# Side-chain replacements in a nanobody against an Activator of HSP90 ATPase 1 family protein

The target, an Activator of HSP90 ATPase 1 family protein from Saprospiraceae, was represented by this sequence: MARKQIKLEYIFRASPAIIYTFVTTPECLVRWYCDDVDITGEVYTFIWSNHGEIAYMIDDIEEERVRYKWKNASENEYLEFRIFKADITNETIMEIIDFCDEDEVQETTDLWNTLMVDLKKESGG

The starting binder was a nanobody (VHH) with this sequence: QLQLVESGGGLVQAGGSMRLSCAASRNIIKIRMGWHRQAPGKQRELVAKILTGSTEYADSVKGRFTISRDNTKNTVYLQMNSLKVEDTAVYYCAARVISPGEWYWGQGTQVTVSS

Predicted structure:
């Protein structure tokens, strides 16, 4: 199955600093993304239903960009959050870059939309 | 490790119906869940999958099988109607947590459809 890059964009009332915290810290990640997070150095273990998935934080620019590489991902695949202020409205924009099988693009998009409802709620809009 | 427990299999006459259940140990709404099956001498094949509200089915079962989810019970169901002898297989509940990840399997439950 061919792999596809997807790029999604979401708007938040919360500041870039707050959104950055929500995509990097265990206490915030568990409010929207997963059930638990263990961190040792740059190694993140994300836990769903007592199942852990390992990612490496391979790029981190505070308040601007975070890139995770799943342990079993292909060489050129990653999960990335890009965070910045919109020029006109001064709202926070987060772009998500993710990868999935070609036949899973719509369901992956639906998952991110569902997760972003929770993230907007937990971060104050 | 994610724990998946299947139930509901058994013997059924052709044309009949059966519902399989798969209980997970925790929250499944953010996890891709599915049913796969393996007939004797055949490769394991996808039957149905569900993520959030999106469902997909193998062509051979479309219109006859329905996958659904009860998030309050952390359970995924496979409703199988108009069963055919060709549906005879071991049915596995499966989960895939991240997109580059592999499927994790339950132990499987036998479904036998007699003519």
């Amino acid at each position: 199955m061919a792999r596809k890059q997807i790029k999604l964009e979401y708007i938040f009332r919360a500041s870039p600093a707050i959104i950055y915290t929500f995509v990097t810290t265990p206490e915030c990640l568990v409010r929207w993304y997963c059930d638990d997070v263990d961190i040792t150095g740059e190694v993140y273990t994300f836990i769903w239903s007592n199942h852990g998935e390992i990612a490496y934080m391979i790029d981190d620019i505070e308040e601007e960009r975070v890139r995770y590489k799943w342990k079993n991902a292909s060489e050129n695949e990653y999960l990335e959050f890009r965070i910045f202020k919109a020029d006109i409205t001064n709202e926070t924009i987060m772009e998500i870059i993710d990868f999935c099988d070609e036949d899973e693009v719509q369901e992956t998009t639906d998952l991110w939309n569902t997760l972003m409802v929770d993230l907007k709620k937990e971060s104050g809009g | 490790q994610l724990q998946l427990v299947e139930s509901g299999g058994g013997l059924v006459q052709a044309g009949g119906s059966m519902r399989l259940s798969c209980a997970a140990s925790r929250n499944i709404i953010k996890i891709r869940m599915g049913w796969h099956r393996q007939a004797p001498g055949k490769q394991r094949e996808l039957v149905a999958k569900i993520l959030t509200g999106s469902t997909e089915y193998a062509d051979s079962v479309k219109g006859r099988f329905t996958i659904s989810r009860d998030n309050t019970k952390n359970t995924v169901y496979l409703q199988m109607n108009s069963l055919k002898v060709e549906d005879t297989a071991v049915y596995y509940c499966a989960a895939r947590v991240i997109s580059p990840g592999e499927w994790y399997w339950g132990q499987g439950t036998q479904v036998t459809v007699s003519s």

The site had two neighbouring regions. A helical stretch of the target presented the acidic D103, E104, E107, D110 and D118 alongside the hydrophobic L111 and L115, while strands and loops supplied W48, S49, H51, E53 and W70. Both chains were numbered sequentially, without an antibody numbering scheme.

All structures and effects on binding were computed rather than measured. Each variant was built from and compared with the working design, meaning the best design up to that point.

## 1. K to R at position 49

Binder K49, in CDR2, formed salt bridges with target E104 and E107. Tighter binding was computed for the arginine variant, which became the working design. R49 bridged to target D103 and E107 and hydrogen-bonded to the D103 backbone. Its broader charged group probably suited this acidic patch, outweighing the loss of the E104 bridge and of another between binder K30 and target D118.

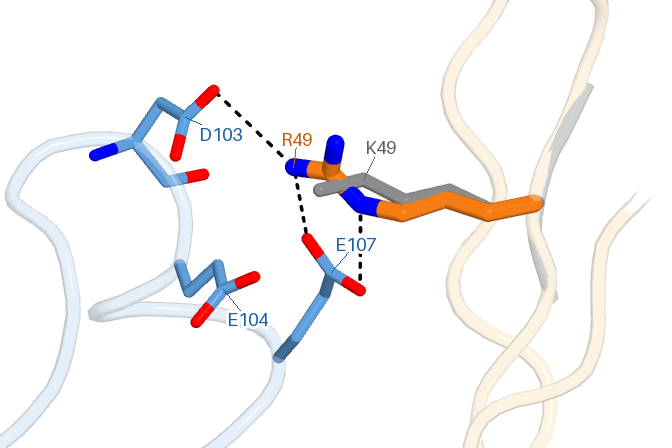
K to R at position 49, with the old side chain in gray, the new one in orange and target D103, E104 and E107 in blue. Here and below, any dashes link polar atoms that lie close in one sampled model; a bond that most other predictions lack is treated as absent in the text.

## 2. P to L at position 100

Binder P100, in CDR3, rested against target W70 and A73. Predicted binding by the leucine variant trailed far behind that of the working design, so proline stayed. No reliable bound arrangement emerged. Proline restricts the backbone, and its ring may have held the loop in a shape that fitted the target.

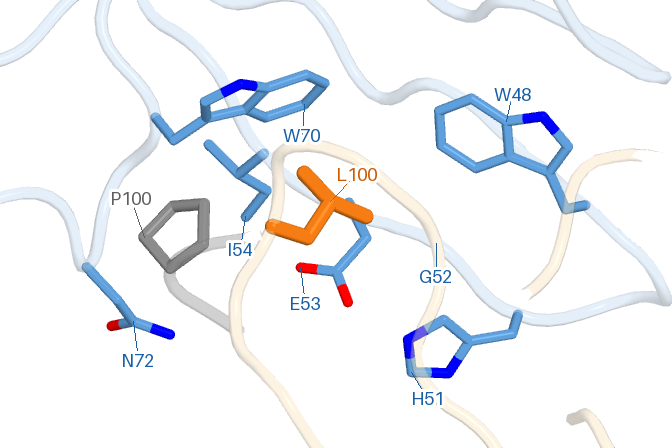
P to L at position 100, laid onto the earlier pose, with target residues including W48, E53 and W70.

## 3. R to E at position 32

Binder R32, in CDR1, lay against target E104 and formed salt bridges with it and E107. With glutamate present, the binder's hold was expected to loosen greatly, and the replacement was dropped. The complex could not be modelled with confidence, plausibly because attraction to two carboxylates had become repulsion.

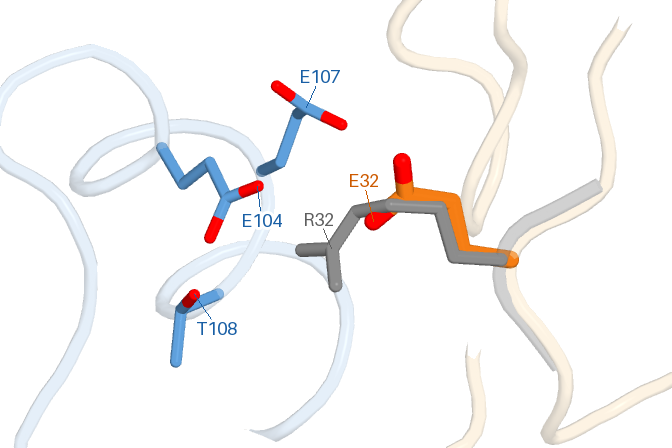
R to E at position 32, laid onto the earlier pose beside target E104, E107 and T108.

## 4. T to Y at position 52

Binder T52, in CDR2, touched target L111. Here tyrosine kept predicted binding about steady, and the working design retained threonine. Y52 leaned on target T114 instead, apparently exchanging one helix contact for another of similar value.

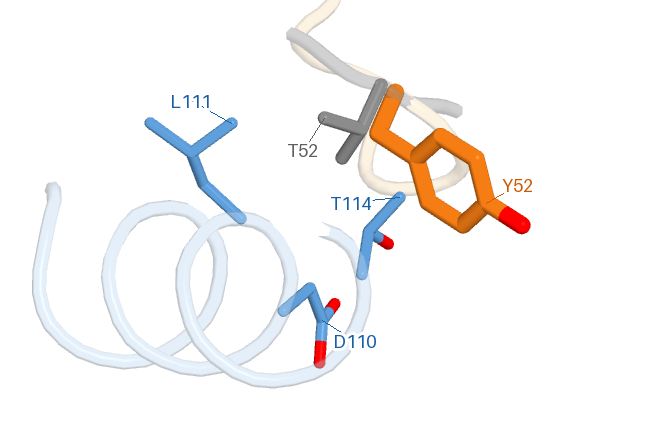
T to Y at position 52, with target D110, L111 and T114.

## 5. S to K at position 54

Binder S54, in CDR2, sat against target E107 and hydrogen-bonded to D110. With lysine, affinity was predicted to decrease, so serine was kept.

K54 packed against target D110 and formed a salt bridge with it, and binder K30 regained its bridge to target D118. Binder R32 gained a hydrogen bond to target T108 but lost its bridge to E104. The new charge pairs may not have repaid that loss and the cost of ordering a long side chain.

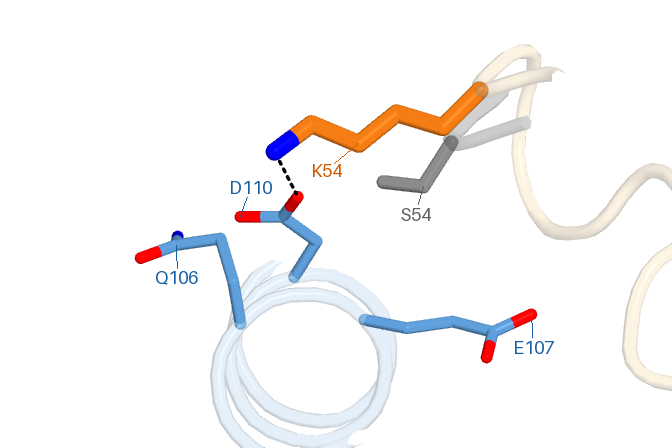
S to K at position 54, with target Q106, E107 and D110.

## 6. R to D at position 32

Binder R32 still paired with target E104 and E107 in the working design. Carrying aspartate, the binder formed a far weaker modelled interaction, and the variant was set aside. Its placement on the target was uncertain. As with glutamate, a negative charge facing the acidic helix was the likely cause.

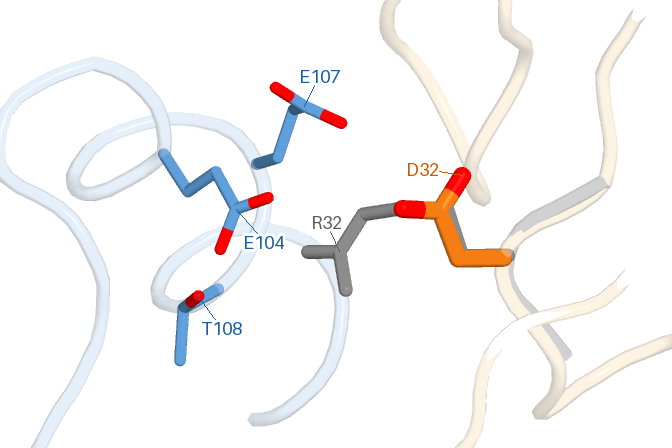
R to D at position 32, laid onto the earlier pose beside target E104, E107 and T108.

## 7. V to L at position 97

Binder V97, in CDR3, nestled among target W48, H51 and E53. Much weaker binding was computed for leucine, and valine remained. No dependable binding geometry was found. Both residues are hydrophobic, so the result suggested a need for valine's shorter, β-branched shape.

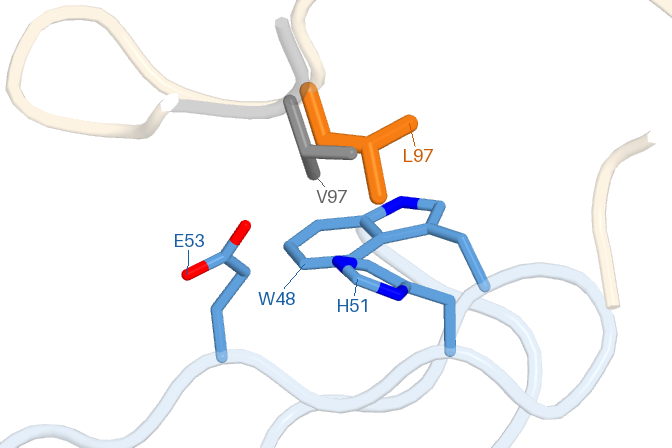
V to L at position 97, with target W48, H51 and E53.

## 8. N to V at position 27

Binder N27, in CDR1, made a backbone hydrogen bond to target S49. Predicted binding by the valine variant fell short of the working design, which was left unchanged. V27 only grazed target D35 and S49, although binder K30 recovered its bridge to target D118. A branched, nonpolar residue probably fitted this polar edge poorly and disturbed the backbone bond.

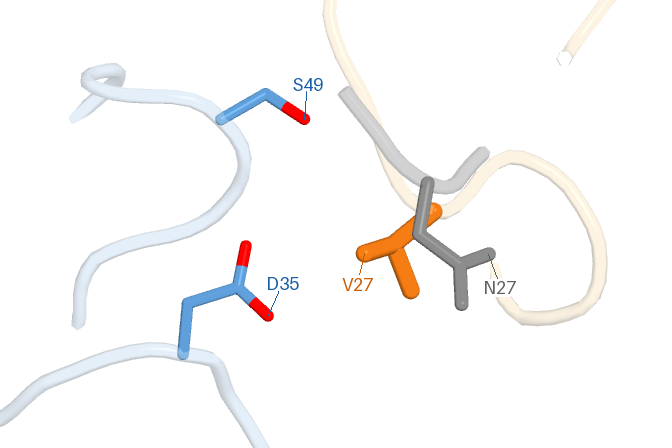
N to V at position 27, with target D35 and S49.

## 9. I to G at position 98

Binder I98, in CDR3, packed against target W48, E53 and W70. With glycine in its place, the binder's hold was expected to loosen, so isoleucine was retained.

G98 scarcely reached target W48 and L111, and the binder shifted, probably because the supporting side chain was gone. Binder I31 lost its packing against target W48, and binder R32 and R49 lost bridges to target E104 and D103, respectively. New bonds from binder R26 to target D35 and S49, and from binder K30 to target D118, evidently did not compensate.

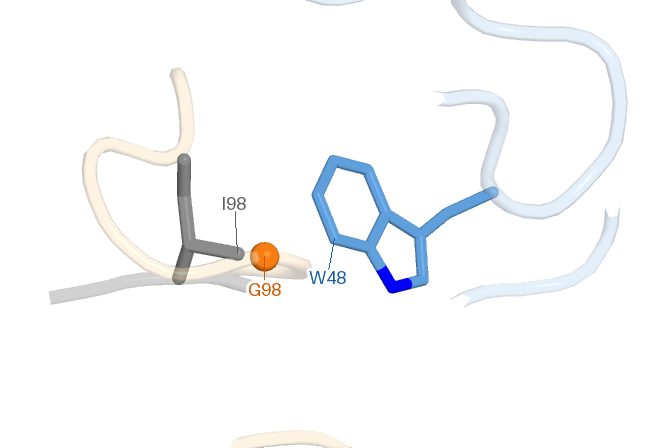
I to G at position 98 beside target W48, with the old binder laid onto the new pose.

## 10. N to Q at position 27

Binder N27 engaged target S49 through a backbone hydrogen bond. Here glutamine raised predicted binding, and it joined R49 in the working design.

Q27 kept the backbone bond and added side-chain hydrogen bonds to target D35 and S49. Its extra methylene probably brought the amide within reach of partners that valine could not bond to. Elsewhere, binder Y104 gained a hydrogen bond to target H51, while binder I31 drew away from target W48.

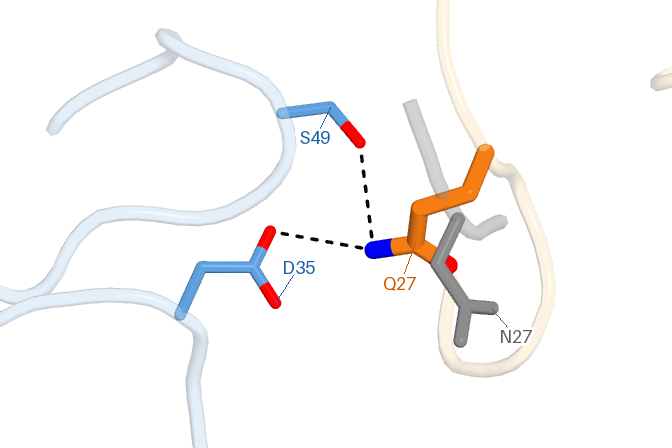
N to Q at position 27, with target D35 and S49.

## 11. R to H at position 26

Binder R26, in CDR1, lay along target S49 and N50. With histidine, affinity was predicted to stay roughly level, and arginine was kept. H26 covered the same two residues, suggesting that this contact did not need a full positive charge. The hydrogen bond from binder Y104 to target H51 disappeared at little apparent cost.

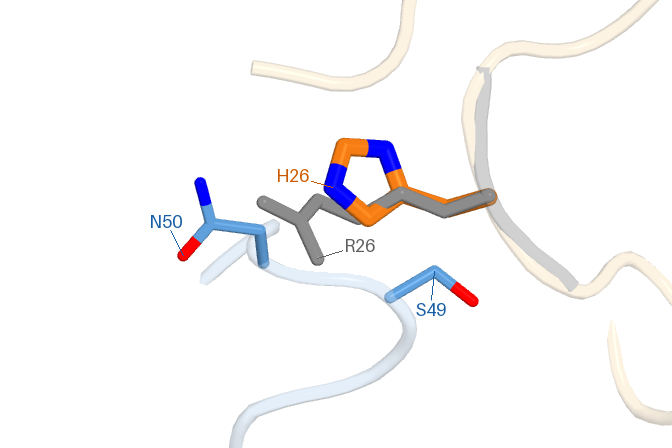
R to H at position 26, with target S49 and N50.

## 12. I to L at position 31

Binder I31, in CDR1, now only brushed target W48 and S49. Carrying leucine, the binder formed a much weaker predicted interaction than the working design, and isoleucine stayed. The variant could not be placed reliably. Such light contacts did not explain the loss, though isoleucine may have supported the conformation of CDR1.

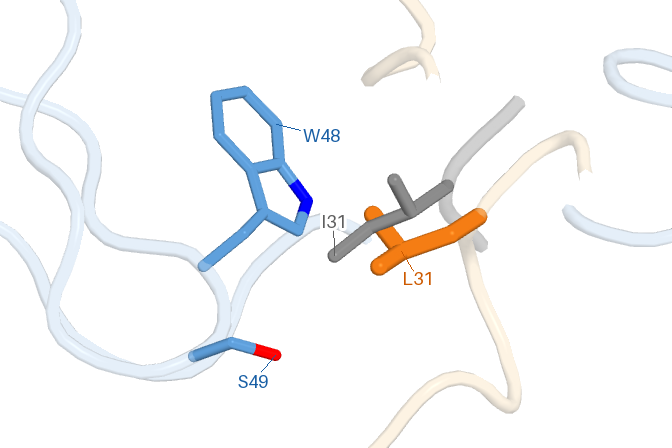
I to L at position 31, with target W48 and S49.

## 13. I to Q at position 98

Binder I98 lay against target W48, E53 and W70. Far weaker binding was computed for glutamine, which was not carried forward.

Q98 kept all three neighbours and hydrogen-bonded to target Y33. Binder R96 gained a bridge to target D101 but approached the like-charged target R3, and binder S99 traded its hydrogen bond with the target F99 backbone for one with E104. Burying an amide between tryptophans, with these rearrangements, may have cost more than the gap left by glycine.

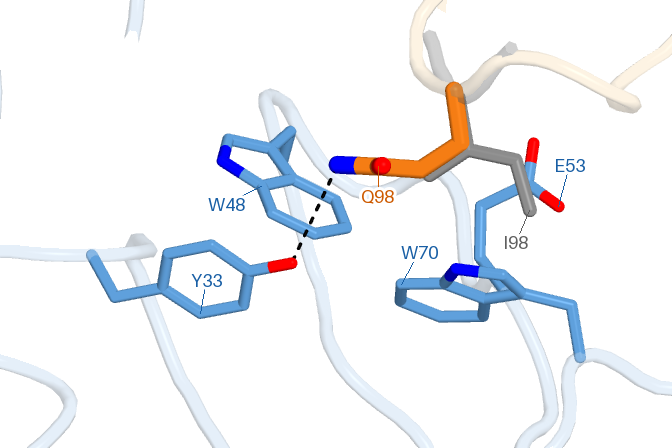
I to Q at position 98, with target Y33, W48, E53 and W70.

## 14. T to L at position 52

Binder T52 rested on target L111. Predicted binding by the leucine variant surpassed that of the working design, and L52 was carried forward with Q27 and R49.

Leucine met the same target residue, probably offering it a better hydrophobic surface. Binder K30 also regained its bridge to target D118, while hydrogen bonds from K30 to the target W32 backbone and from binder Y104 to target H51 were lost.

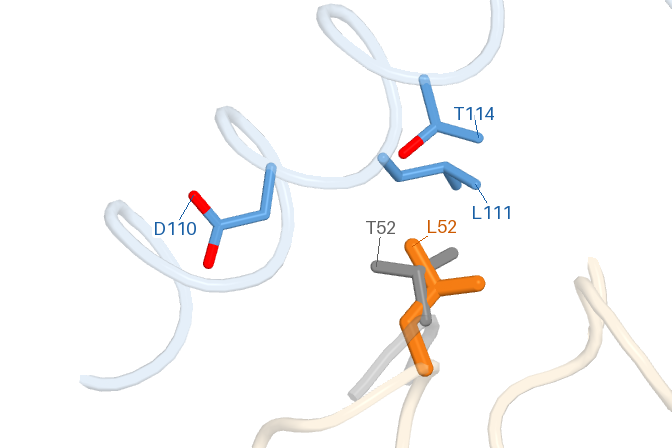
T to L at position 52, with target D110, L111 and T114.

## 15. P to D at position 100

Binder P100 contacted target W70 and A73. With aspartate present, the binder's hold was expected to loosen sharply, so proline was again retained. No trustworthy complex was obtained. Since both a hydrophobic and a charged replacement fared badly, proline's shape and rigidity seemed to be what mattered.

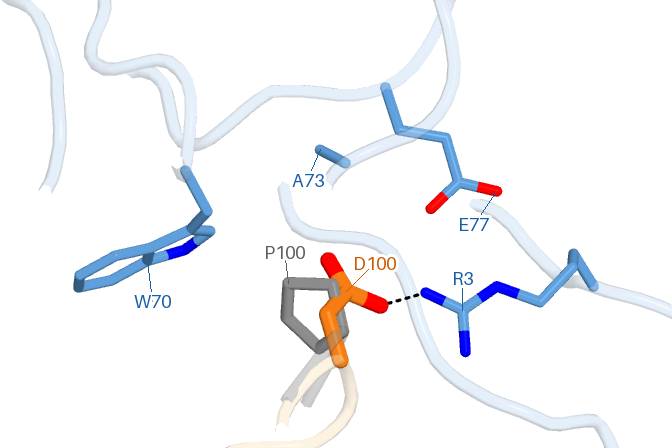
P to D at position 100, with target R3, W70, A73 and E77.

## 16. R to H at position 26, alongside L52

Binder R26 still lay on target S49 and N50 in the updated working design. With histidine, predicted affinity again stayed about the same, and the replacement was not adopted. H26 preserved both contacts, and binder R49 gained a bridge to target E104 without evident benefit. Either side chain appeared adequate for this loop.

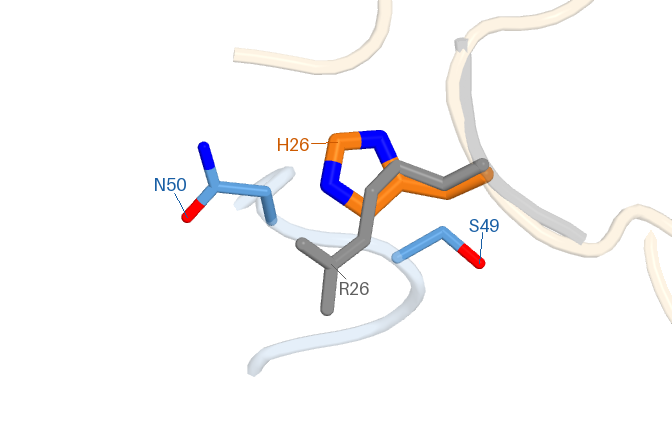
R to H at position 26, beside target S49 and N50.

## 17. L to R at position 52

Binder L52 packed against target L111. Carrying arginine, the binder formed a far weaker modelled interaction, and leucine was kept. The binding mode was unresolved. Although the helix was acidic overall, this position faced a hydrophobic spot that probably accommodated a long, charged side chain poorly.

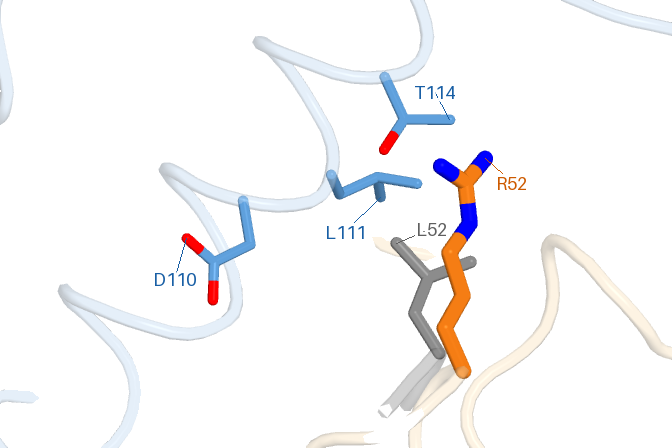
L to R at position 52, laid onto the earlier pose beside target D110, L111 and T114.

## 18. L to G at position 52

Glycine removed the binder side chain that covered target L111. Here the replacement lowered predicted binding greatly and was discarded. No convincing bound structure resulted. Together with the threonine, tyrosine and arginine results, this suggested that the position needed an uncharged side chain able to pack against the helix.

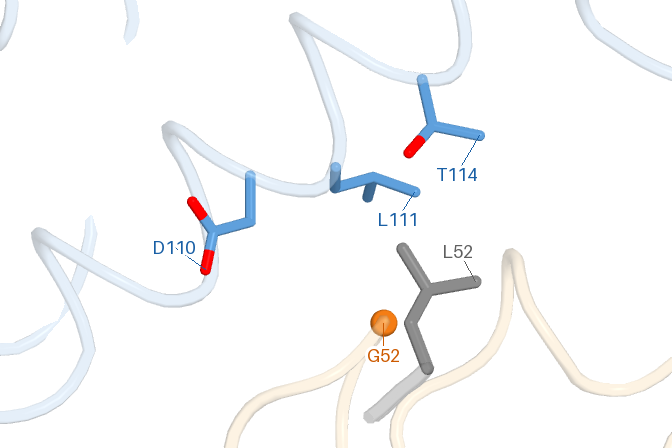
L to G at position 52, with target D110, L111 and T114.

## The resulting design and the preferences of the site

The best design combined N to Q at position 27, K to R at position 49 and T to L at position 52: QLQLVESGGGLVQAGGSMRLSCAASRQIIKIRMGWHRQAPGKQRELVARILLGSTEYADSVKGRFTISRDNTKNTVYLQMNSLKVEDTAVYYCAARVISPGEWYWGQGTQVTVSS

Its predicted binding was far better than that of the starting design, and its interface was modelled with confidence.

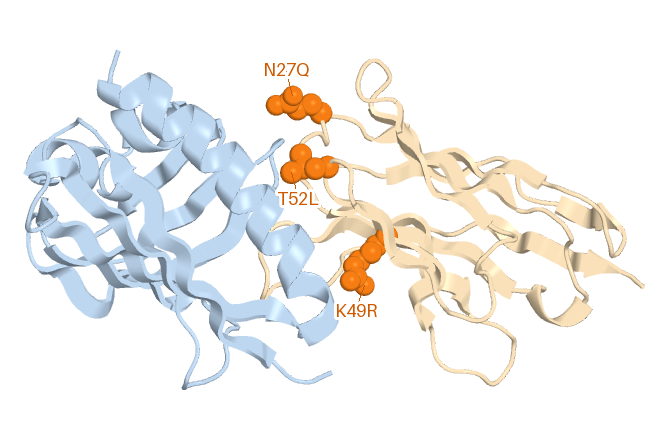
The whole final complex, with the target in pale blue, the binder in pale orange and side chains differing from the start as orange spheres.

Along the target helix, the predictions favored arginine at binder positions 32 and 49, facing target E107 and, for R49, D103. They preferred leucine at position 52 against target L111, and serine over lysine at position 54 beside target D110. Binder K30, L51, R96, S99 and Y104 also contacted the target but were never varied.

Around target W48 and W70, the predictions favored the nonpolar shapes of binder V97, I98 and P100, together with I31 despite its sparse contacts. At the polar edge near target S49, binder position 26 accepted arginine or histidine. Position 27 did best with glutamine, although only its backbone hydrogen bond persisted in the final model.

The changes to avoid, according to the predictions, were an acidic residue at binder position 32, arginine or glycine at 52, valine at 27, glutamine or glycine at 98, and loss of proline at 100. Even a conservative leucine was strongly disfavored at positions 31 and 97, where shape appeared to matter as well as hydrophobicity.